A helical protein surface poses a mixed chemical problem: a binder has to cover exposed nonpolar side chains without leaving the charged and polar groups among them short of partners. The target here, a DUF6378 domain-containing protein from Pasteurellaceae, offered such a site, with aromatic and aliphatic residues lying among acids and bases.

Target sequence: MTTKTNEILNQWQSTYGEFDATAKVSQEIKSTIDKHSESLNARQREALEMIATKMARILTGDPVYKDNWQDIAGYALLGGDLYSSSSIEKGMIKGRLE

The starting design was a 65-residue minibinder with two helices joined by a loop.

Starting sequence: VSRRERLLRFLRREARHLERLFRYFRESVASSGAESPEDYEAVDRFLRRNIEQLQERIRIVEKLQ

Predicted starting complex, target first:
């Protein structure tokens, strides 16, 4: 590696650490999901895997900021197919996604 | 395999999950006959925000070669 490449790598090492920590925690949660997923259809599995990554961001990052919590709600709505339900539940879904 | 490559594999797999969820969403809306542009737009905004965030993370990691 060149000297310039080493400097860039050092400057981004903190960003790598954050992304890598999140990925490791996400994969731990996903391993548990996989062990218990026999009764899940493909949509449910995909939604839970995205939820696992958002949980990992909360656990390894800033739990005060609401974006990760809002994303969990969004993926739950997709996994549960709640956006195709009655008008009352659709109104709840829109409020959660805003 | 390098840390960079492992992280890129993880992020790209996340993008494939998101693409599949978007397909499932469109299929469900089409079959249910959903009529409200506002409901569709809220979910579309949510998915777009997540896709853009994920693409930005991929770009950041790719710049470190």
């Amino acid at each position: 590696m060149t000297t310039k490449t080493n400097e860039i790598l050092n400057q981004w090492q903190s960003t790598y650490g954050e992304f890598d920590a999140t990925a490791k925690v996400s994969q731990e949660i996903k391993s548990t999901i996989d062990k218990h997923s026999e009764s899940l259809n493909a949509r449910q599995r995909e939604a839970l895997e995205m939820i696992a990554t958002k949980m990992a961001r909360i656990l390894t990052g800033d739990p005060v900021y609401k974006d990760n919590w809002q994303d969990i709600a969004g993926y739950a709505l997709l996994g549960g197919d709640l956006y195709s339900s009655s008008s009352i539940e659709k109104g709840m879904i829109k409020g959660r996604l805003e | 395999v390098s840390r960079r490559e492992r992280l890129l594999r993880f992020l790209r797999r996340e993008a494939r999950h998101l693409e599949r969820l978007f397909r499932y969403f469109r299929e469900s809306v089409a079959s249910s006959g959903a009529e409200s542009p506002e409901d569709y737009e809220a979910v579309d905004r949510f998915l777009r925000r997540n896709i853009e965030q994920l693409q930005e993370r991929i770009r950041i990691v790719e710049k470190l070669q």

The structures and binding effects described here came from a prediction model, so they are plausible estimates and were never measured. Each variant was made from the best design so far, called the template, and compared with it. Mutations always refer to the binder, and residues of the target are identified as such.

## Variant 1: D39Y + R49Y

D39Y + R49Y was predicted to impair binding. In the template, these helix 2 residues formed salt bridges, D39 with target K94 and R49 with target D71. Tyrosine removed the charges and put a bulky ring at each position. The variant could not be placed reliably on the target, so the cause remained open, and the starting design stayed as the template.

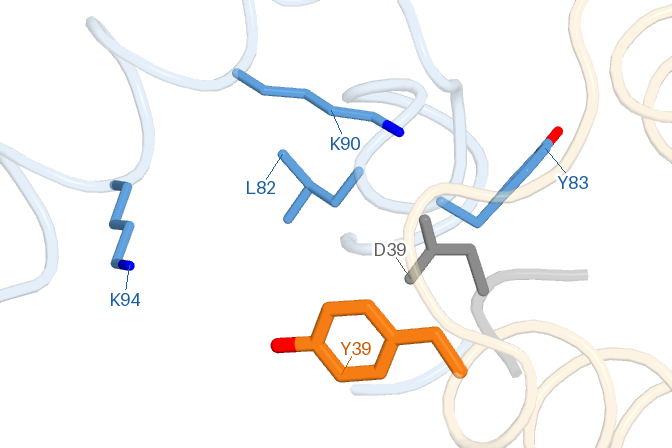
D39Y near target K90 and K94, with the old side chain in gray, the new one in orange and target residues in blue. In every panel, a dashed line is a polar contact in that particular model; the description keeps to bonds found in a majority of the models.

## Variant 2: L21V + F46E

Predicted affinity was much lower for L21V + F46E, which was discarded. L21 in helix 1 had packed against target E46, A47 and Y75, while F46 in helix 2 had covered target D71, G74, Y75, L78 and L97. No dependable complex emerged. Valine has less reach than leucine, and glutamate would bring a negative charge to a largely nonpolar patch beside an aspartate, so either mutation could have been costly.

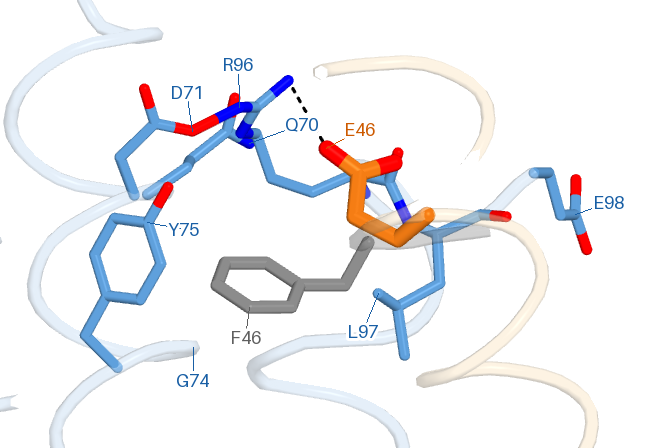
F46E with target D71, G74, Y75 and L97.

## Variant 3: L7R + F25L

L7R + F25L was predicted to be deleterious and was not kept. Both positions made hydrophobic contacts from helix 1, L7 with target F19 and F25 with target L78 and Y83. The variant's binding mode was uncertain, but a charged group at the first site or a smaller side chain at the second may have weakened this packing.

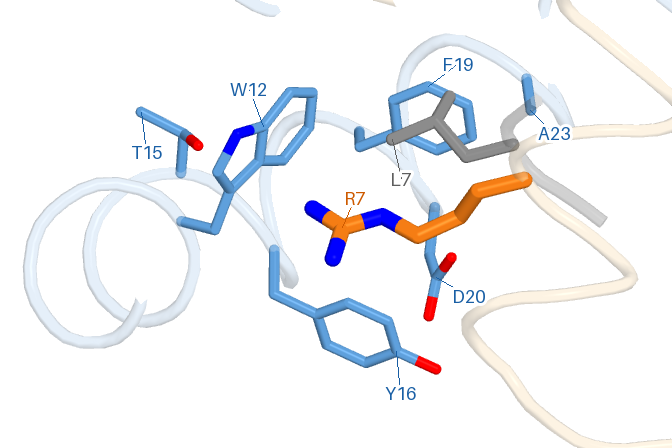
L7R with target Y16, F19 and D20.

## Variant 4: F10P + Y24E

F10P + Y24E lowered predicted affinity, leaving the template unchanged. F10 had rested on target A23 and S26, and Y24 on target A42 and R43. Helix 1 lost both rings and acquired a proline, which cannot donate a helical backbone hydrogen bond. Lost surface and a distorted helix were both plausible causes, with no trustworthy model to decide between them.

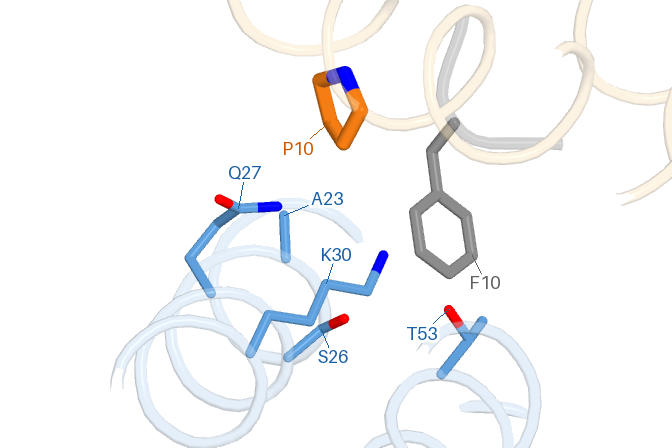
F10P with target A23, S26 and Q27.

## Variant 5: E14S + F46Y

E14S + F46Y was predicted to impair binding and was set aside. E14 in helix 1 had formed a salt bridge with target K30 and a hydrogen bond with target T53, partners that serine might be too short to reach. At position 46, tyrosine kept the ring but added a hydroxyl to a mostly nonpolar contact. How the variant sat on the target was unresolved.

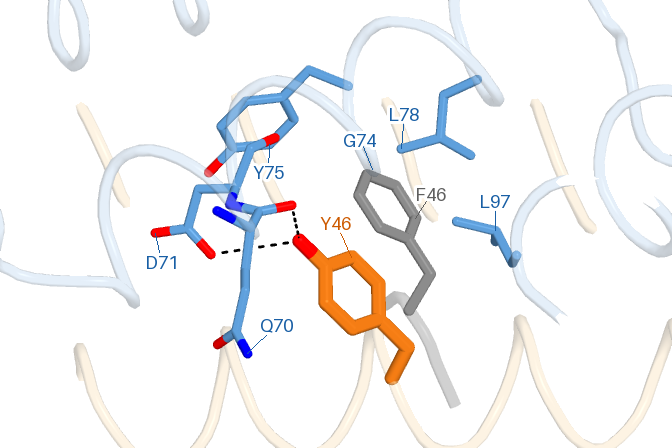
F46Y with target D71, G74, Y75, L78 and L97.

## Variant 6: E14M + E38G

For E14M + E38G, predicted affinity was lower, and neither mutation was retained. Methionine could not reproduce the polar bonds of E14 to target K30 and T53. E38 had only grazed target K94, but glycine could have loosened helix 2. Without a reliable bound structure, both explanations remained inferences.

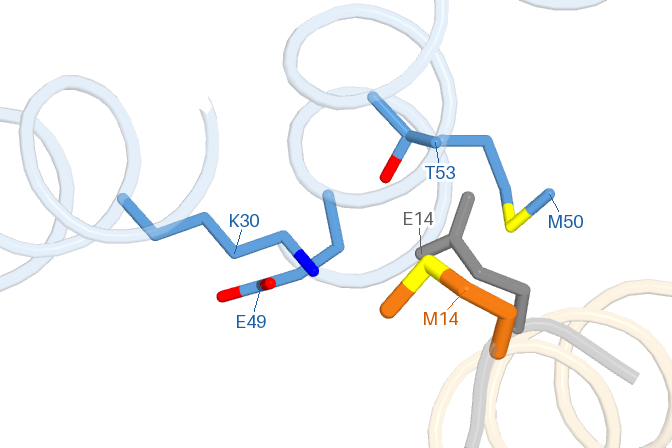
E14M with target K30, M50 and T53.

## Variant 7: E38M + N50T

E38M + N50T was predicted to be deleterious, so the template stood. E38 had little target contact to lose, whereas N50 in helix 2 had hydrogen-bonded to target Y75. Threonine is shorter and β-branched, and may have failed to maintain that bond, although the modelled complex was too uncertain to show this.

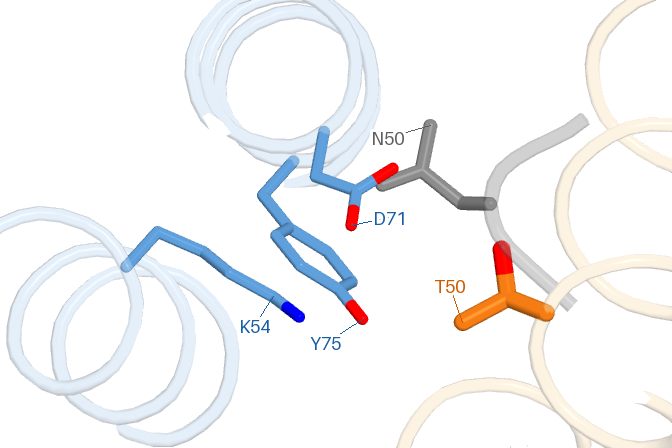
N50T with target K54, D71 and Y75.

## Variant 8: R20S + D39A

R20S + D39A was predicted to be neutral and was not adopted. In helix 1, S20 still touched target E46 but lacked the arginine's salt bridge. A39 gave up the aspartate's contacts with target K90 and K94, including a salt bridge to the latter, and binder F46 lost contact with target L97. The ion pairs apparently contributed little, as is common where water competes for the charges.

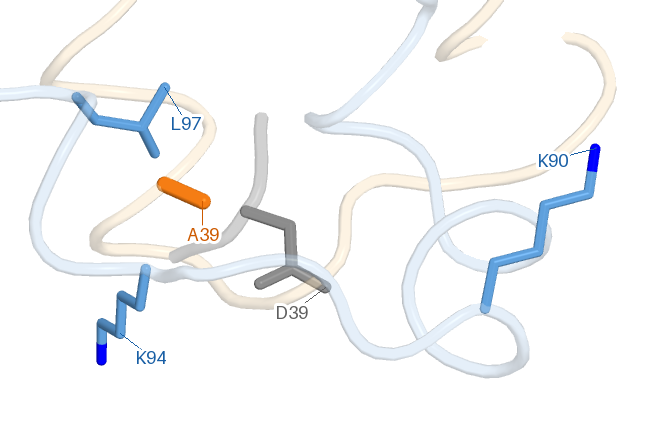
D39A with target K90, K94 and L97.

## Variant 9: F10Y + L11F

F10Y + L11F was predicted to improve binding and became the template. Y10 preserved the packing on target A23 and S26, extended it to target Q27 and hydrogen-bonded to target S26. Next to it in helix 1, F11 reached target F19, where leucine had made no consistent contact. A hydroxyl suits a polar neighbor and a ring suits an aromatic one, so both mutations may have helped.

Elsewhere, binder R49 exchanged its salt bridge with target D71 for a hydrogen bond to the backbone of target R96, and binder S28 stopped packing on target Y83.

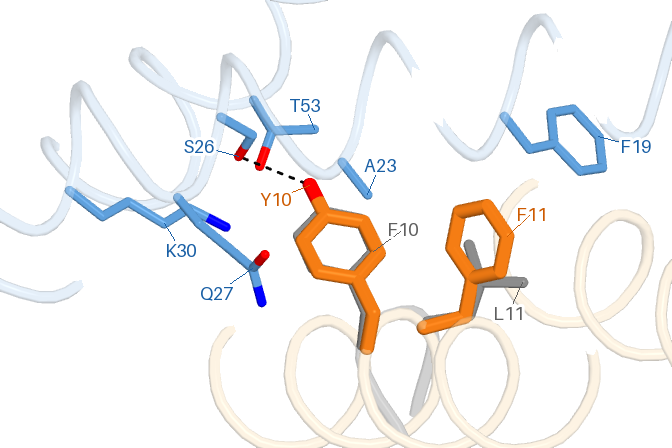
F10Y + L11F with target F19, A23, S26 and Q27.

## Variant 10: A34F + N50Q

A34F + N50Q was predicted to be beneficial and was carried forward. In the connecting loop, A34 had made no lasting target contact, whereas F34 packed on target Y83. N50 by now hydrogen-bonded to target K54 and Y75; Q50 kept these bonds and added one to target D71, presumably because its amide extends a methylene farther. Binder R49 lost its bond to target R96. The separate contributions of ring and amide were unknown.

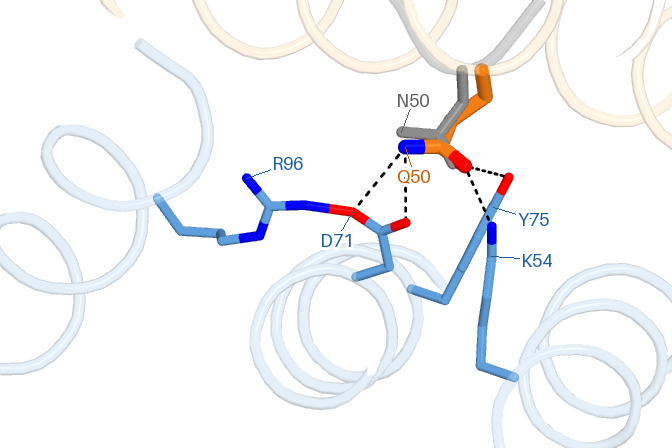
N50Q with target K54, D71 and Y75.

## Variant 11: L21A + L64F

L21A + L64F was predicted to impair binding severely and was dropped. L21 had packed on target E46 and Y75, and L64, in the C-terminal tail, on target W12 and Y16. No convincing complex was obtained. Alanine may have left a gap at position 21, consistent with the earlier variant containing valine, but phenylalanine could also have crowded the target's rings.

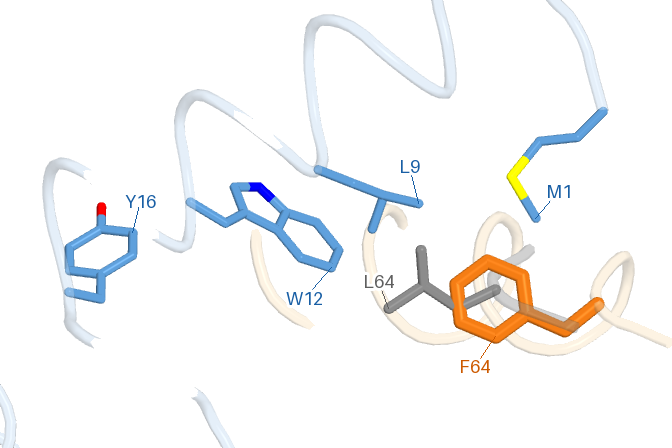
L64F with target W12 and Y16.

## Variant 12: E14S + H17K

Predicted affinity was lower with E14S + H17K, and the template was retained. S14 only brushed target K30 and M50, losing the glutamate's bonds to target K30 and T53. In helix 1, K17 replaced the histidine's hydrogen bond to target E46 with salt bridges to target E46 and E49, while binder V43 lost contact with target L78. The new ion pairs seemingly did not offset the losses.

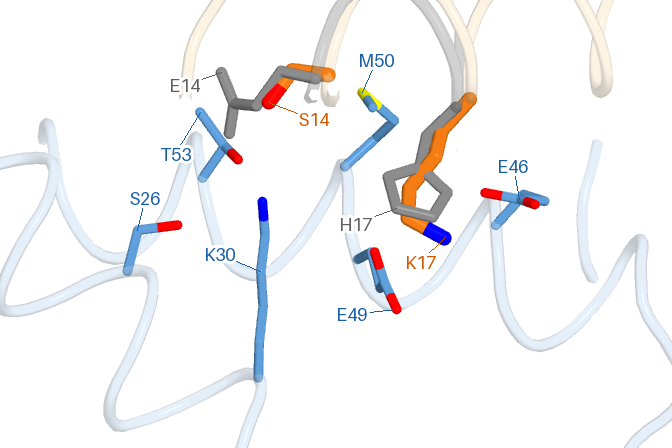
E14S + H17K with target K30, E46, E49 and T53.

## Variant 13: R13K + R57Y

R13K + R57Y was predicted to be strongly deleterious and was not kept. R13 in helix 1 had formed a salt bridge with target E49 while lying near the like charge of target K30; K13 made no stable contact. Binder R57 in helix 2 had packed on target F19 and, despite their shared charge, target R57. Y57 instead packed against and hydrogen-bonded to target Y16.

Binder R3 and L7 lost their contacts with target Y16, and binder I60 lost target F19. Disturbed packing around these rings may have outweighed any relief of charge repulsion.

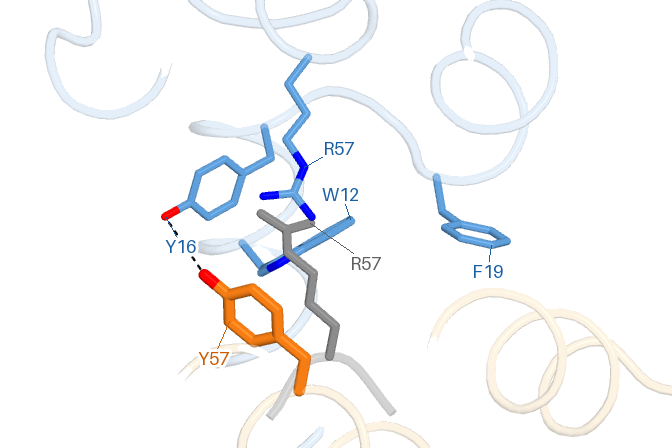
R57Y with target Y16, F19 and R57.

## Variant 14: L7F + F11L

L7F + F11L greatly lowered predicted affinity and was discarded. L7 had packed on target Y16 and F19, and F11 on target F19. The swap conserved composition, yet gave no well-defined complex, suggesting that the position of the ring mattered. Since the starting design had accommodated L11, crowding by F7 was a reasonable but unproven suspect.

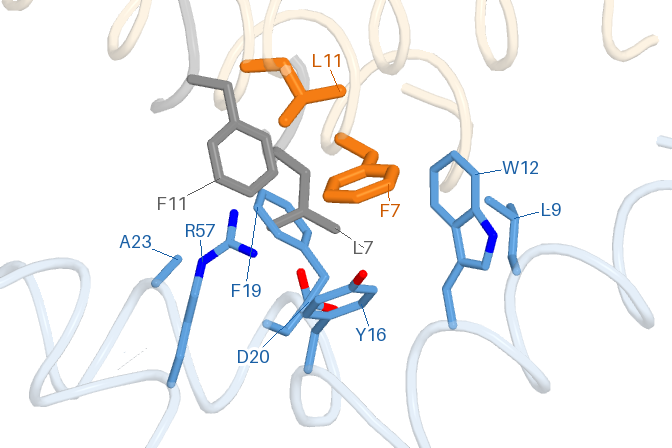
L7F + F11L with target Y16 and F19.

## Variant 15: E14N + Q65P

E14N + Q65P was predicted to improve binding and became the template. N14 held target K30 through a hydrogen bond in place of the salt bridge and gave up target T53, so a charge at position 14 appeared dispensable. The terminal Q65 had made no persistent contact, but P65 packed on target W12, and its backbone hydrogen-bonded to target Y16. Binder E38 also gained a salt bridge with target K94.

Proline packs well against aromatic rings, and in the tail it had no helix to interrupt. This may explain the gain, although neither mutation was examined alone.

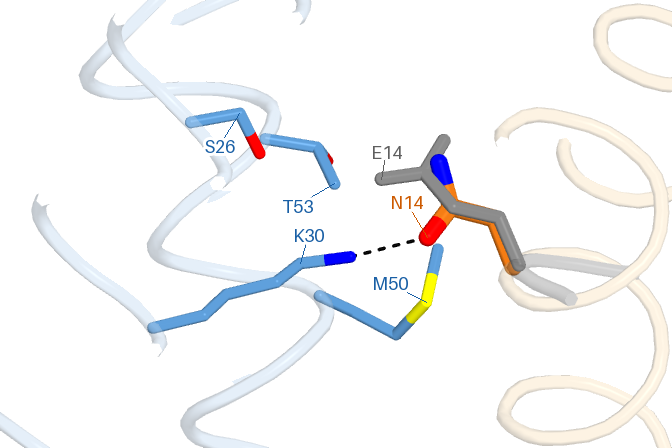
E14N with target K30 and T53.

## Variant 16: L7R + E35V

L7R + E35V was predicted to impair binding greatly, and the template was unchanged. R7 still touched target F19 but lost target Y16. Binder R3 and R4 also lost target Y16, and binder L64 lost target W12. In the loop, V35 reached target Y83, which E35 had not engaged, and binder D39 gained a salt bridge with target K90. These additions apparently could not compensate for poorer packing at the aromatic patch.

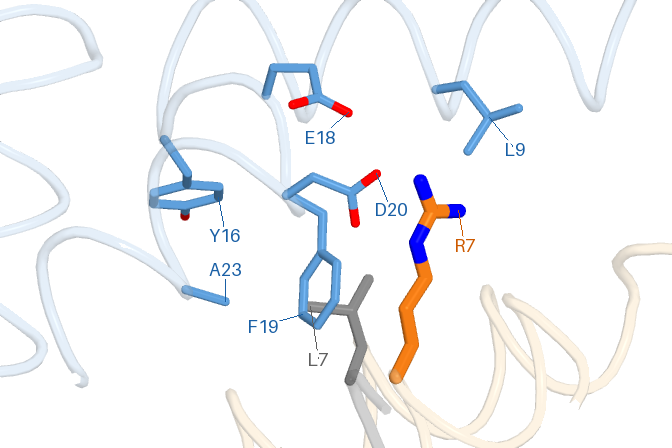
L7R with target Y16, F19 and D20.

## Variant 17: A42R + L64M

A42R + L64M was predicted to be deleterious and was left behind. A42 in helix 2 had been in marginal contact with target L97, and R42 found no regular partner. M64 kept the leucine's contacts with target T15 and Y16 but lost target W12, and binder E38 lost its salt bridge with target K94. Branched leucine may have fitted the aromatic patch better than flexible methionine.

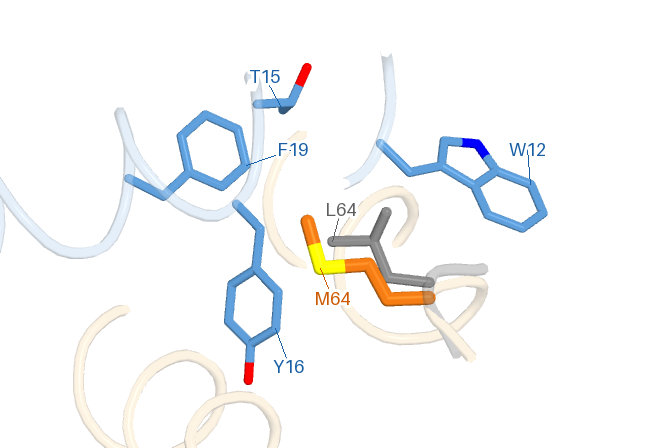
L64M with target W12, T15 and Y16.

## Variant 18: R4F + L18W

Predicted affinity was far lower for R4F + L18W, which was not adopted. In helix 1, R4 had lain against target Y16, and L18 against target M50 and Y75. The variant's placement was unreliable. Tryptophan may have been too large for the space leucine filled, though an effect of R4F could not be excluded.

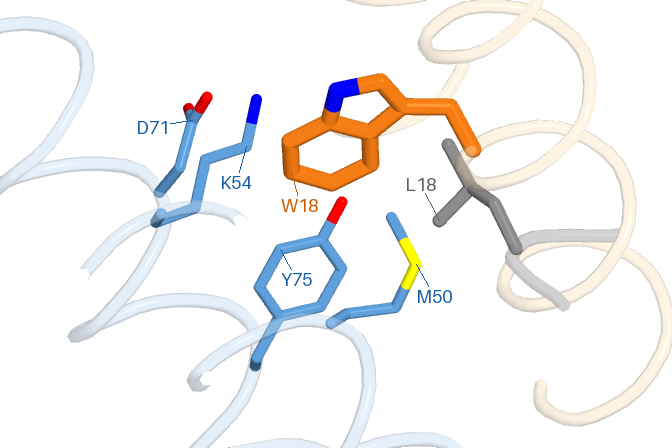
L18W with target M50, K54 and Y75.

## Variant 19: Q50F + P65L

Q50F + P65L was predicted to be highly deleterious, and the template was kept. Phenylalanine could not replace the hydrogen bonds of Q50 to target K54, D71 and Y75, and might have screened those groups from water. Leucine removed the proline ring that had lain on target W12. No credible bound structure was available to distinguish these effects.

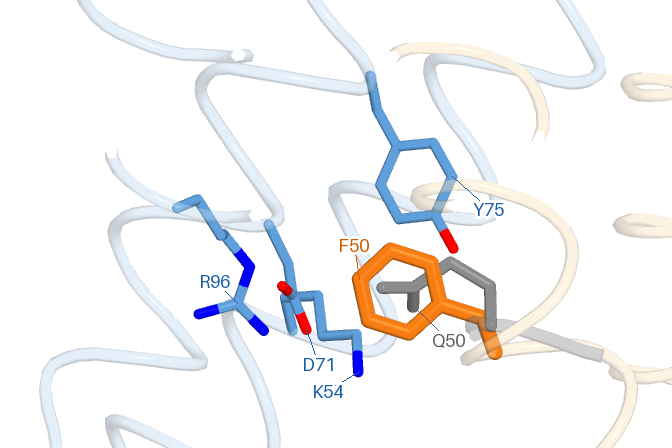
Q50F with target K54, D71 and Y75.

## The resulting design

The best design was variant 15, which carried F10Y + L11F + E14N + A34F + N50Q + Q65P. Its predicted affinity was much higher than that of the starting design, and its interface was modelled with confidence.

Final sequence: VSRRERLLRYFRRNARHLERLFRYFRESVASSGFESPEDYEAVDRFLRRQIEQLQERIRIVEKLP

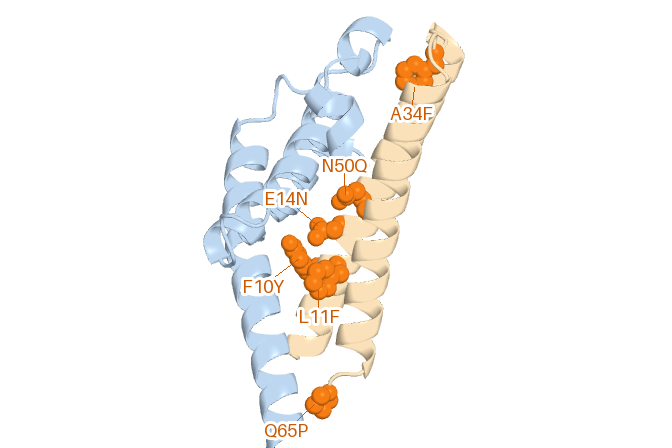
The whole final complex, with the target in pale blue, the binder in pale orange and side chains that differ from the start as orange spheres.

## What the predictions favored

Because mutations came in pairs, preferences at single positions remained inferences. The predictions favored close nonpolar packing in two regions. Target W12, Y16 and F19 were covered by binder L7, F11, I60, V61, L64 and P65, helped by R3, R4 and R57. Target M50, Y75, L78, Y83 and L97 were covered by binder L18, L21, F25, F34, V43, F46 and L47. Shape appeared to count as much as hydrophobicity, with leucine favored at positions 7, 18, 21 and 64, phenylalanine at 11 and 46, and proline at the terminus.

At polar sites, the predictions favored neutral hydrogen-bonding groups of suitable reach: binder Y10 for target S26, binder N14 for target K30, and binder Q50 for target K54, D71 and Y75. The salt bridges of binder R20 and D39 appeared expendable, and adding ion pairs did not ensure higher predicted affinity.

The predictions argued against new charge at binder positions 7 and 46, a shorter side chain at 21, bulky rings at 7, 18, 57 and 64, proline within helix 1, and a nonpolar replacement for the amide at 50.